Mutants of a minibinder against a NUDIX hydrolase

The target is a NUDIX hydrolase from Bacteria candidate phyla.

Target sequence: MTSPYTVGAFGIVLNEKKQVLLVLRNDIPFRNLPGGQLEDKESPRDAVIREVKEETGLQVKIDRLVGVYAKNDKNDVVFLFTCSVISGELTLNAEAKDFCWSDFDTLPSNLKQTHRVRLQDFFYASNDQLIMRVQDSSLTK

Starting binder: MSEEELDKLLANFGDDPKIREKYEETKKKLREENPDASDAYIFLGALAKVAMEILKEYGMKDFTIVVYDENDKPSVFRN

The predicted pose of the binder on its target:
Amino acid sequence: MTSPYTVGAFGIVLNEKKQVLLVLRNDIPFRNLPGGQLEDKESPRDAVIREVKEETGLQVKIDRLVGVYAKNDKNDVVFLFTCSVISGELTLNAEAKDFCWSDFDTLPSNLKQTHRVRLQDFFYASNDQLIMRVQDSSLTK
Amino acid sequence: MSEEELDKLLANFGDDPKIREKYEETKKKLREENPDASDAYIFLGALAKVAMEILKEYGMKDFTIVVYDENDKPSVFRN
């Protein structure tokens, strides 16, 4: 009796100063982490690499899986990875109207709340922990 | 834990019939033990249990998965 799940993958892209890349989307008035849904037969790791390149112009490598997030109110699962920049330069495009590199202690107020919680999981978890979290839609708007 | 080993786990989970069967068995048992738990919690809890078993088979030590339910209550899975 299992409904099919929509699977997404997002990246915590860190620069050499350990600042996180946040994207201001054209379609919503919030910043979020780069990422999106998996394509057919695509792994979550490959999806985040592709999405980061498409949305930001950066080529990244995956460093580790931070967490897996499932929403209580729909069949949606998200894989969250940390990533390091290999090459490329931030390039504005049809999907992204702005970028910022944010220090963790001064995350912008317009950061999407579900992504803020996920960044907090990354910041406070040790490297030998994998976080899995049910997000209630009323708590994770 | 190496990201390559975890990626292998994730890649095999959906494509390996034996791992998929183990997941379904685990999900059923977890629901029996937690009849009122959300579907999202049962999904993540079953995923966590299967992941821990596979990581044991690879010889991974000192690895922890923490599953938070919708009330921010943790369940801890440790090798």

Every structure and every effect on binding described here comes from computation, not experiment.

The first mutant changes aspartate 39 to proline and aspartate 69 to tyrosine. Its predicted engagement with the target fades sharply, so the starting binder remains the parent. Position 39, in helix 3, has no lasting contact either way, and position 69, on strand 1, only grazes target Val134. Nearby, binder Glu70 leaves Val134 and binder Asp72 loses its salt bridge to target Arg133, which may account for the drop.

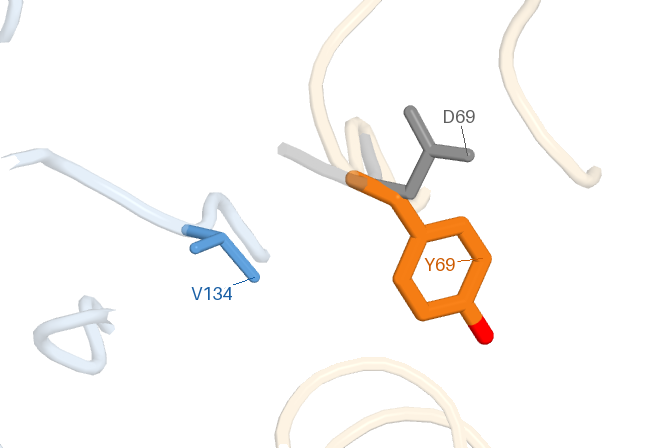
Aspartate 69 to tyrosine beside target Val134, with the old side chain gray, the new one orange and target residues blue. Only one of the repeated predictions is pictured each time, with dashes for its possible hydrogen bonds; a bond that most other predictions lack is treated as absent in the text.

Introducing aspartate 7 to glutamate and phenylalanine 43 to histidine raises the predicted affinity, and this mutant becomes the parent. On helix 1, Glu7 keeps the salt bridge to target Arg45 and also rests against target Phe81. On helix 3, His43 holds target Tyr5 but gives up target Val77. Binder Glu4, Lys8 and Ala11 gain contacts with target Arg45, Ser43 and Pro44, respectively, while binder Leu6 leaves target Leu65. The longer acid may seat helix 1 better, though the edits are not separated.

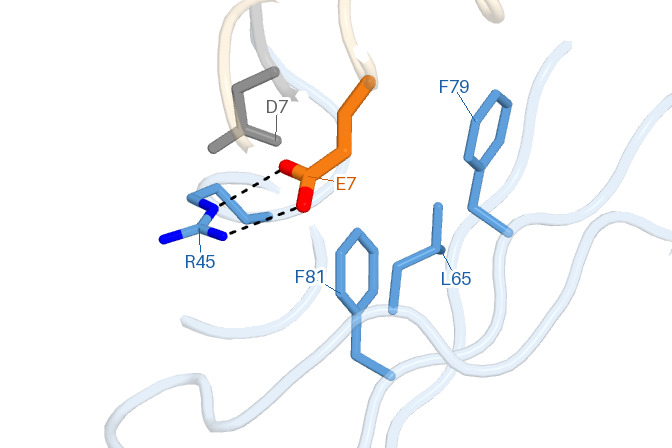
Aspartate 7 to glutamate near target Arg45, Leu65, Phe79 and Phe81, with the old binder laid onto the new pose.

With methionine 60 to glutamine and phenylalanine 63 to tyrosine, the binder is predicted to bind about as tightly, and the parent stays. Loop position 60 has no regular contact before or after. On strand 1, either ring lies against target Leu130, so the added hydroxyl seems tolerated.

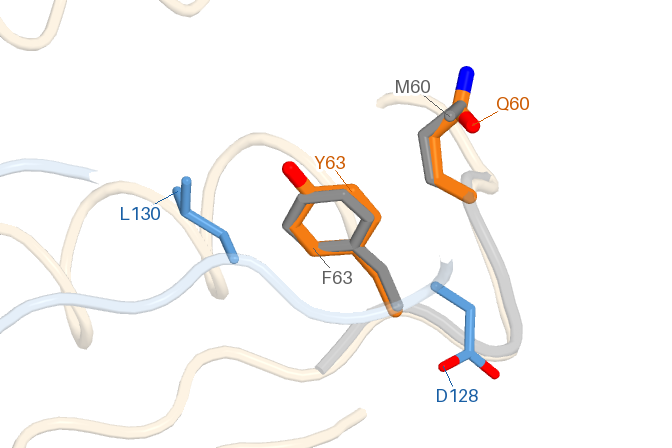
Phenylalanine 63 to tyrosine and methionine 60 to glutamine, with target Asp128 and Leu130.

For tyrosine 68 to aspartate with glutamate 70 to phenylalanine, modelled engagement falls steeply, and both edits are dropped. Asp68 keeps the strand's backbone hydrogen bonds to target Met132 and Val134 and forms a salt bridge with target Arg133, but loses the ring's packing on target Ile131. Loop residue 70 moves from Val134 to target Asp136. Binder Asp72 loses its bridge to Arg133, and binder Leu44 leaves Val134. The new charge pair apparently cannot repay these losses.

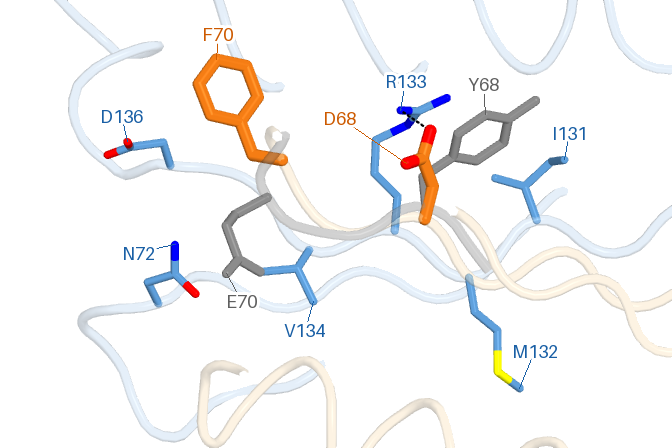
Tyrosine 68 to aspartate and glutamate 70 to phenylalanine, with target Ile131, Arg133, Val134 and Asp136.

Introducing alanine 11 to glycine and leucine 44 to lysine greatly lowers the expected affinity, leaving no reliable bound arrangement. In the parent, which is kept, Ala11 touches target Pro44 and Phe79, and Leu44 on helix 3 nestles among target Ala70, Met132, Arg133 and Val134. Lysine would bring a charge into that largely nonpolar patch, while glycine removes a packing methyl and tends to loosen helices. Either could be responsible.

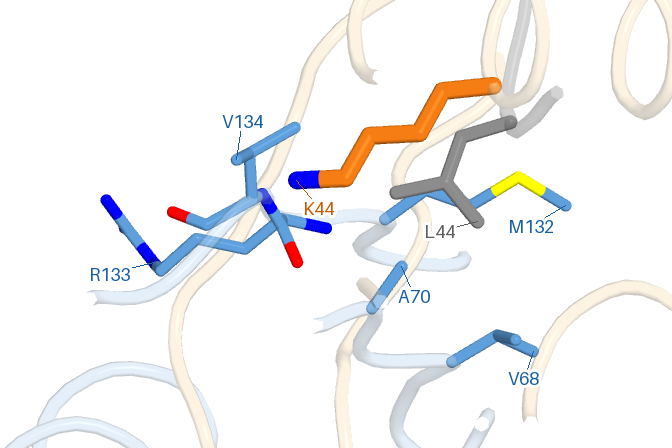
Leucine 44 to lysine laid onto the parent's pose, among target Val68, Ala70, Met132, Arg133 and Val134.

With leucine 10 to phenylalanine and phenylalanine 63 to tyrosine, the modelled binder holds less tightly, and the parent stands. Leu10 on helix 1 contacts target Phe79 and Met132, and the ring adds target Val68 and Leu130. However, binder Leu47 and Ala48 no longer touch Met132. Tyr63 still meets Leu130 and was tolerated earlier, so crowding by Phe10 is the likelier cause.

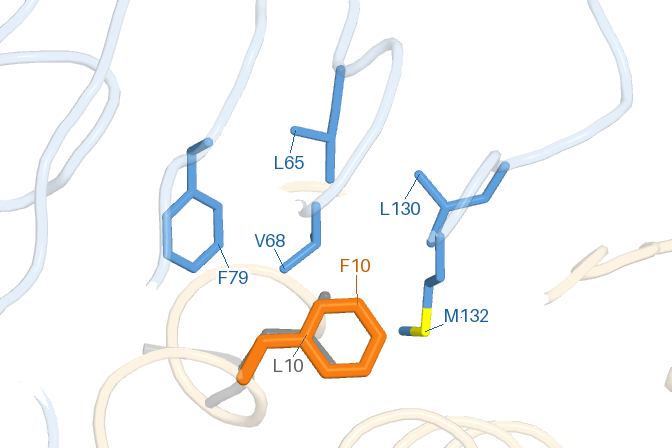
Leucine 10 to phenylalanine among target Leu65, Val68, Phe79, Leu130 and Met132.

The mutant with serine 38 to tyrosine and alanine 48 to valine is predicted to engage far more weakly and is set aside. No dependable pose emerges. In the parent, loop residue Ser38 skims target Asn72 and Val134, and Ala48 on helix 3 sits against target Met132. Both replacements are bulkier, and one or both may not fit.

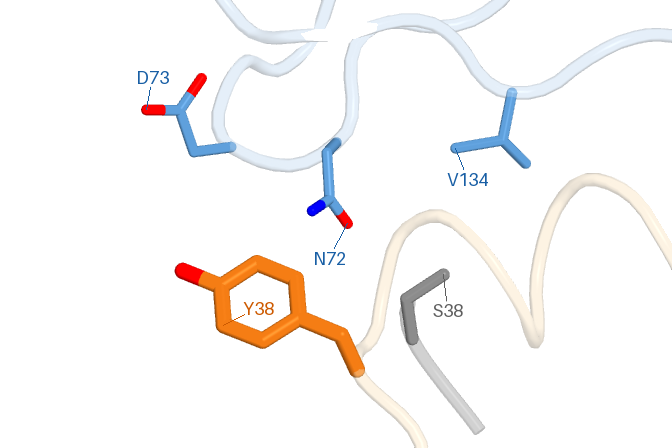
Serine 38 to tyrosine laid onto the parent's pose, near target Asn72, Asp73 and Val134.

Introducing glutamate 3 to aspartate and aspartate 62 to glycine raises the computed affinity, making this the new parent. The shorter Asp3 on helix 1 gives up a salt bridge to target Arg45 and now only brushes it. Position 62, on strand 1, grazes target Asp128 either way. Glycine could relieve repulsion between the acids, but the contacts offer no clear explanation for the gain.

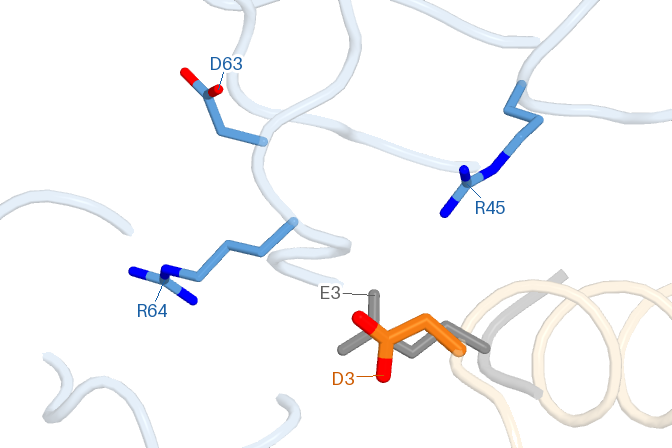
Glutamate 3 to aspartate near target Arg45, Asp63 and Arg64.

With glutamate 32 to lysine and threonine 64 to serine, predicted binding is about as tight, and neither edit is kept. Position 32 on helix 2 stays clear of the target. On strand 1, Ser64 loses threonine's packing on target Gln129 but retains the backbone hydrogen bonds to target Asp128 and Leu130, which seem to matter more.

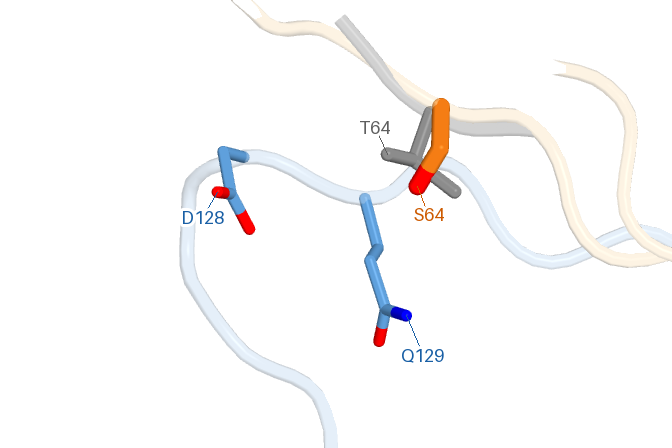
Threonine 64 to serine beside target Asp128 and Gln129.

For glutamate 4 to glutamine with tyrosine 68 to phenylalanine, expected engagement drops sharply, so the parent is retained. Gln4 still lies against target Arg45 and removes a like charge near target Asp46. Phe68 preserves tyrosine's packing on target Ile131 and Arg133, along with its backbone bonds. Binder Glu7 shifts from target Leu65 toward Arg45, but these small differences do not explain so large a loss.

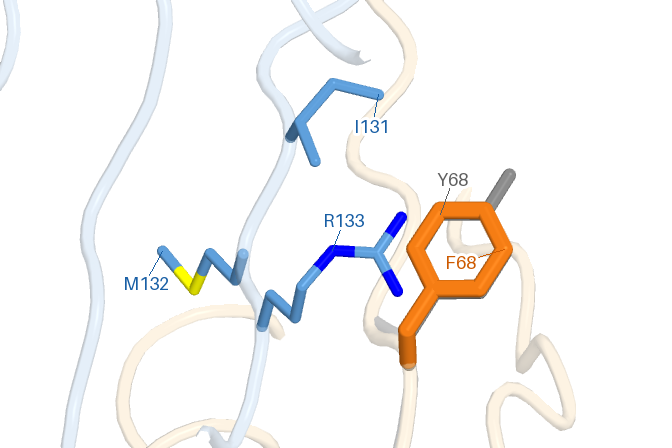
Tyrosine 68 to phenylalanine beside target Ile131, Met132 and Arg133.

Introducing glycine 14 to glutamine and threonine 64 to serine leaves the predicted affinity about level, and the parent is unchanged. Loop position 14 goes from no lasting contact to a glancing one with target Thr2. Ser64 again lets go of target Gln129 while keeping the strands paired.

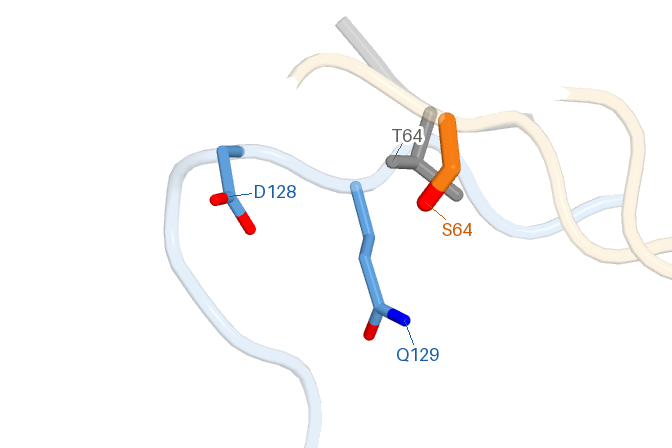
Threonine 64 to serine with target Asp128 and Gln129.

With threonine 26 to serine and threonine 64 to serine, the binder appears just as tightly bound in the model, and the parent stays. Position 26 on helix 2 is away from the interface, and Ser64 behaves as before. Binder Glu7 makes the same move from target Leu65 toward Arg45 seen with Gln4 and Phe68, so that shift alone is unlikely to be costly.

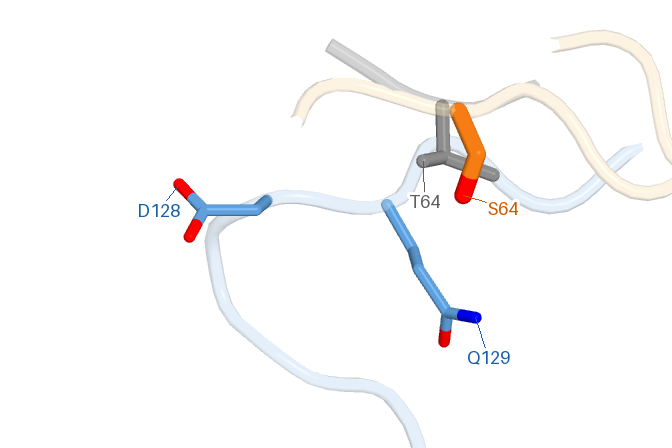
Threonine 64 to serine next to target Asp128 and Gln129.

Reverting histidine 43 to phenylalanine and glycine 62 to aspartate leaves predicted engagement steady, and the reversions are not adopted. Residue 43 trades target Tyr5 for Val77, while residue 62 remains at the fringe of target Asp128. This points to binder Glu7 and Asp3 as the likelier sources of the earlier gains.

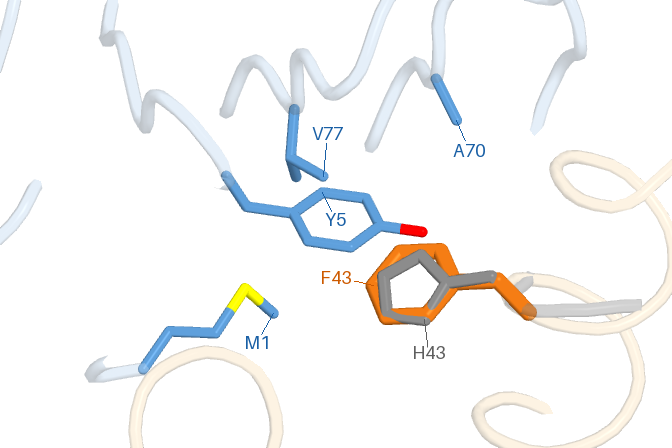
Histidine 43 to phenylalanine among target Met1, Tyr5, Ala70 and Val77.

Introducing glycine 14 to glutamine and threonine 26 to serine keeps the computed affinity much the same, and the parent holds. Gln14 reaches target Ser3, which glycine did not, and position 26 still makes no regular contact. Touching the target's N-terminal end seems to add little.

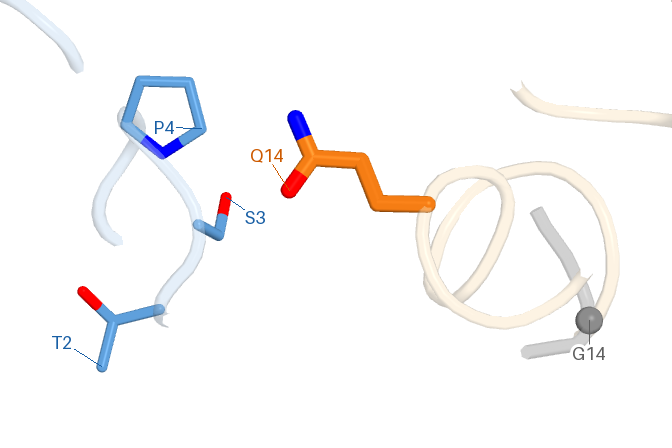
Glycine 14 to glutamine near target Thr2, Ser3 and Pro4, with the old binder laid onto the new pose.

With tyrosine 41 to tryptophan and valine 66 to isoleucine, the binder is expected to bind about as tightly, and neither edit carries forward. Trp41 on helix 3 leans on target Val134, which tyrosine only skimmed. Ile66 keeps the backbone bonds to target Leu130 and Met132 and adds contact with target Ile131. The extra nonpolar bulk fits without evident benefit.

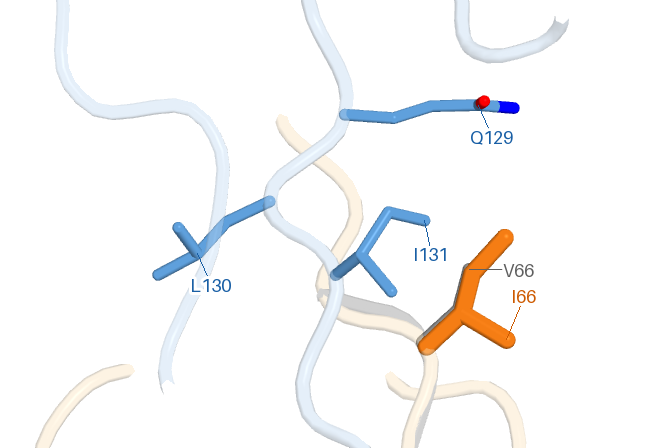
Valine 66 to isoleucine beside target Gln129, Leu130 and Ile131.

Reverting aspartate 3 to glutamate and glutamate 7 to aspartate makes modelled engagement fade markedly, so the parent is kept. Glu3 regains its salt bridge to target Arg45. Asp7 also bridges to Arg45 and touches target Phe79 and Phe81, but loses target Leu65. The contacts hardly account for the drop, yet it supports the parent's pairing of a short acid at 3 with a long one at 7.

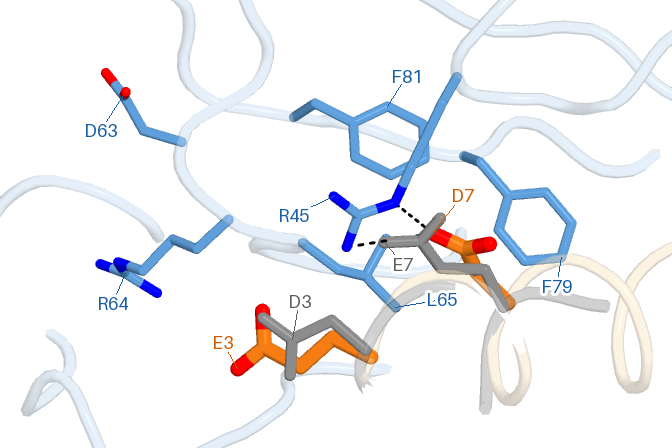
Glutamate 7 to aspartate and aspartate 3 to glutamate, with target Arg45, Leu65, Phe79 and Phe81.

Introducing glutamate 4 to aspartate and leucine 44 to alanine cuts the predicted affinity severely, and the mutant is discarded. It has no trustworthy placement on the target. Alanine probably leaves a gap where leucine met target Ala70, Met132, Arg133 and Val134, though shortening the acid that rested on target Arg45 may contribute.

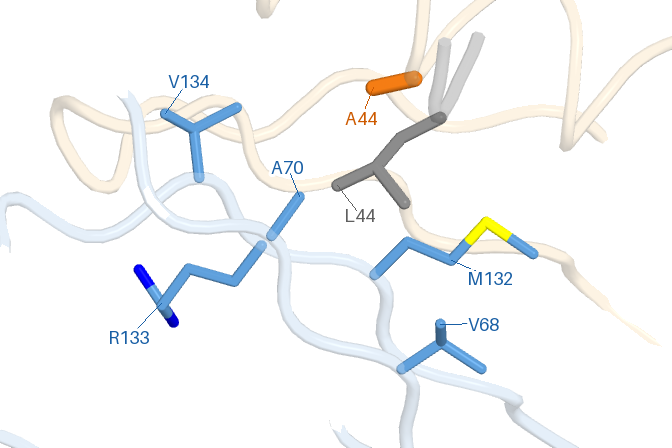
Leucine 44 to alanine laid onto the parent's pose, among target Val68, Ala70, Met132, Arg133 and Val134.

With glutamate 7 to aspartate and leucine 44 to phenylalanine, predicted binding is much looser, and the parent remains. Phe44 keeps leucine's partners and adds target Val68 and Tyr69. Asp7, however, loses all stable contact, including the bridge to target Arg45, and binder Glu4, Ala11 and Ala40 lose packing too. The ring may wedge the helices away, but Asp7 is suspect in its own right.

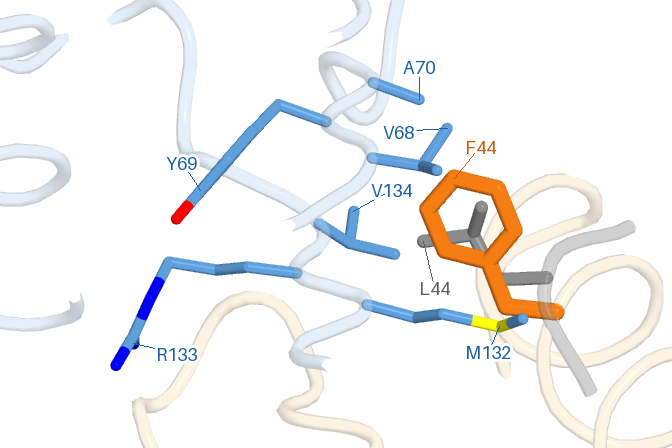
Leucine 44 to phenylalanine among target Val68, Tyr69, Ala70, Met132, Arg133 and Val134.

For glutamate 4 to phenylalanine with leucine 44 to methionine, computed engagement weakens, and the edits are not kept. Phe4 lies on target Arg45 as glutamate did, without the charge. Met44 reaches target Val68 and Tyr69 but leaves Arg133, and binder Ala40 loses target Ala70. Methionine may match this patch less well than branched leucine, although its effect is not isolated.

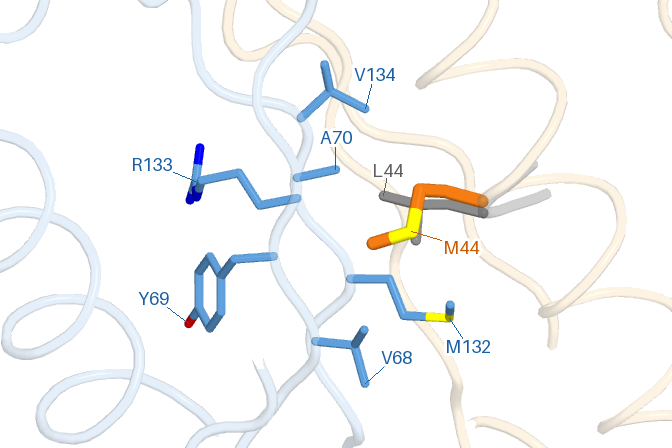
Leucine 44 to methionine among target Val68, Tyr69, Ala70, Met132, Arg133 and Val134.

The best design overall is the standing parent, which carries glutamate 3 to aspartate, aspartate 7 to glutamate, phenylalanine 43 to histidine and aspartate 62 to glycine. Its interface is modelled with confidence, and it is predicted to bind better than the starting binder.

Final binder: MSDEELEKLLANFGDDPKIREKYEETKKKLREENPDASDAYIHLGALAKVAMEILKEYGMKGFTIVVYDENDKPSVFRN

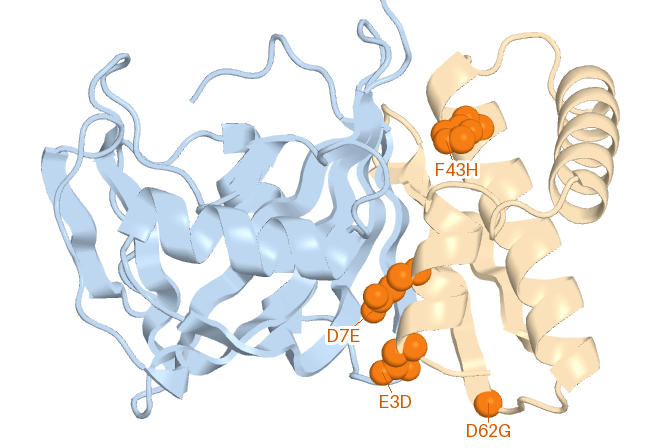
The whole final complex, with the target pale blue, the binder pale orange and side chains that differ from the start as orange spheres.

The predictions favor a binder whose strand pairs, through the backbone of residues 64, 66 and 68, with the target stretch from Asp128 to Val134. Threonine or serine serves at 64, and valine or isoleucine at 66. Tyr68 is best kept against target Ile131 and Arg133, with binder Glu70 on Val134 and binder Asp72 bridging to Arg133. Around target Met132, they favor modest nonpolar side chains, namely binder Leu10, Leu44, Ala48, Ile65 and Val67. On helix 1, they favor Glu7 paired with target Arg45, supported by binder Asp3, Glu4 and Ala11. Binder positions 14, 26, 32, 41, 43, 60, 62 and 63 tolerate the substitutions tried.

The models argue against extra bulk at binder position 10, a return to aspartate at 7, and replacing Leu44 with a charged, tiny, aromatic or longer side chain. Mutants altering binder Glu4 or Tyr68, or enlarging Ser38 and Ala48, also fare poorly. Because the edits come in pairs, each single-position warning is an inference.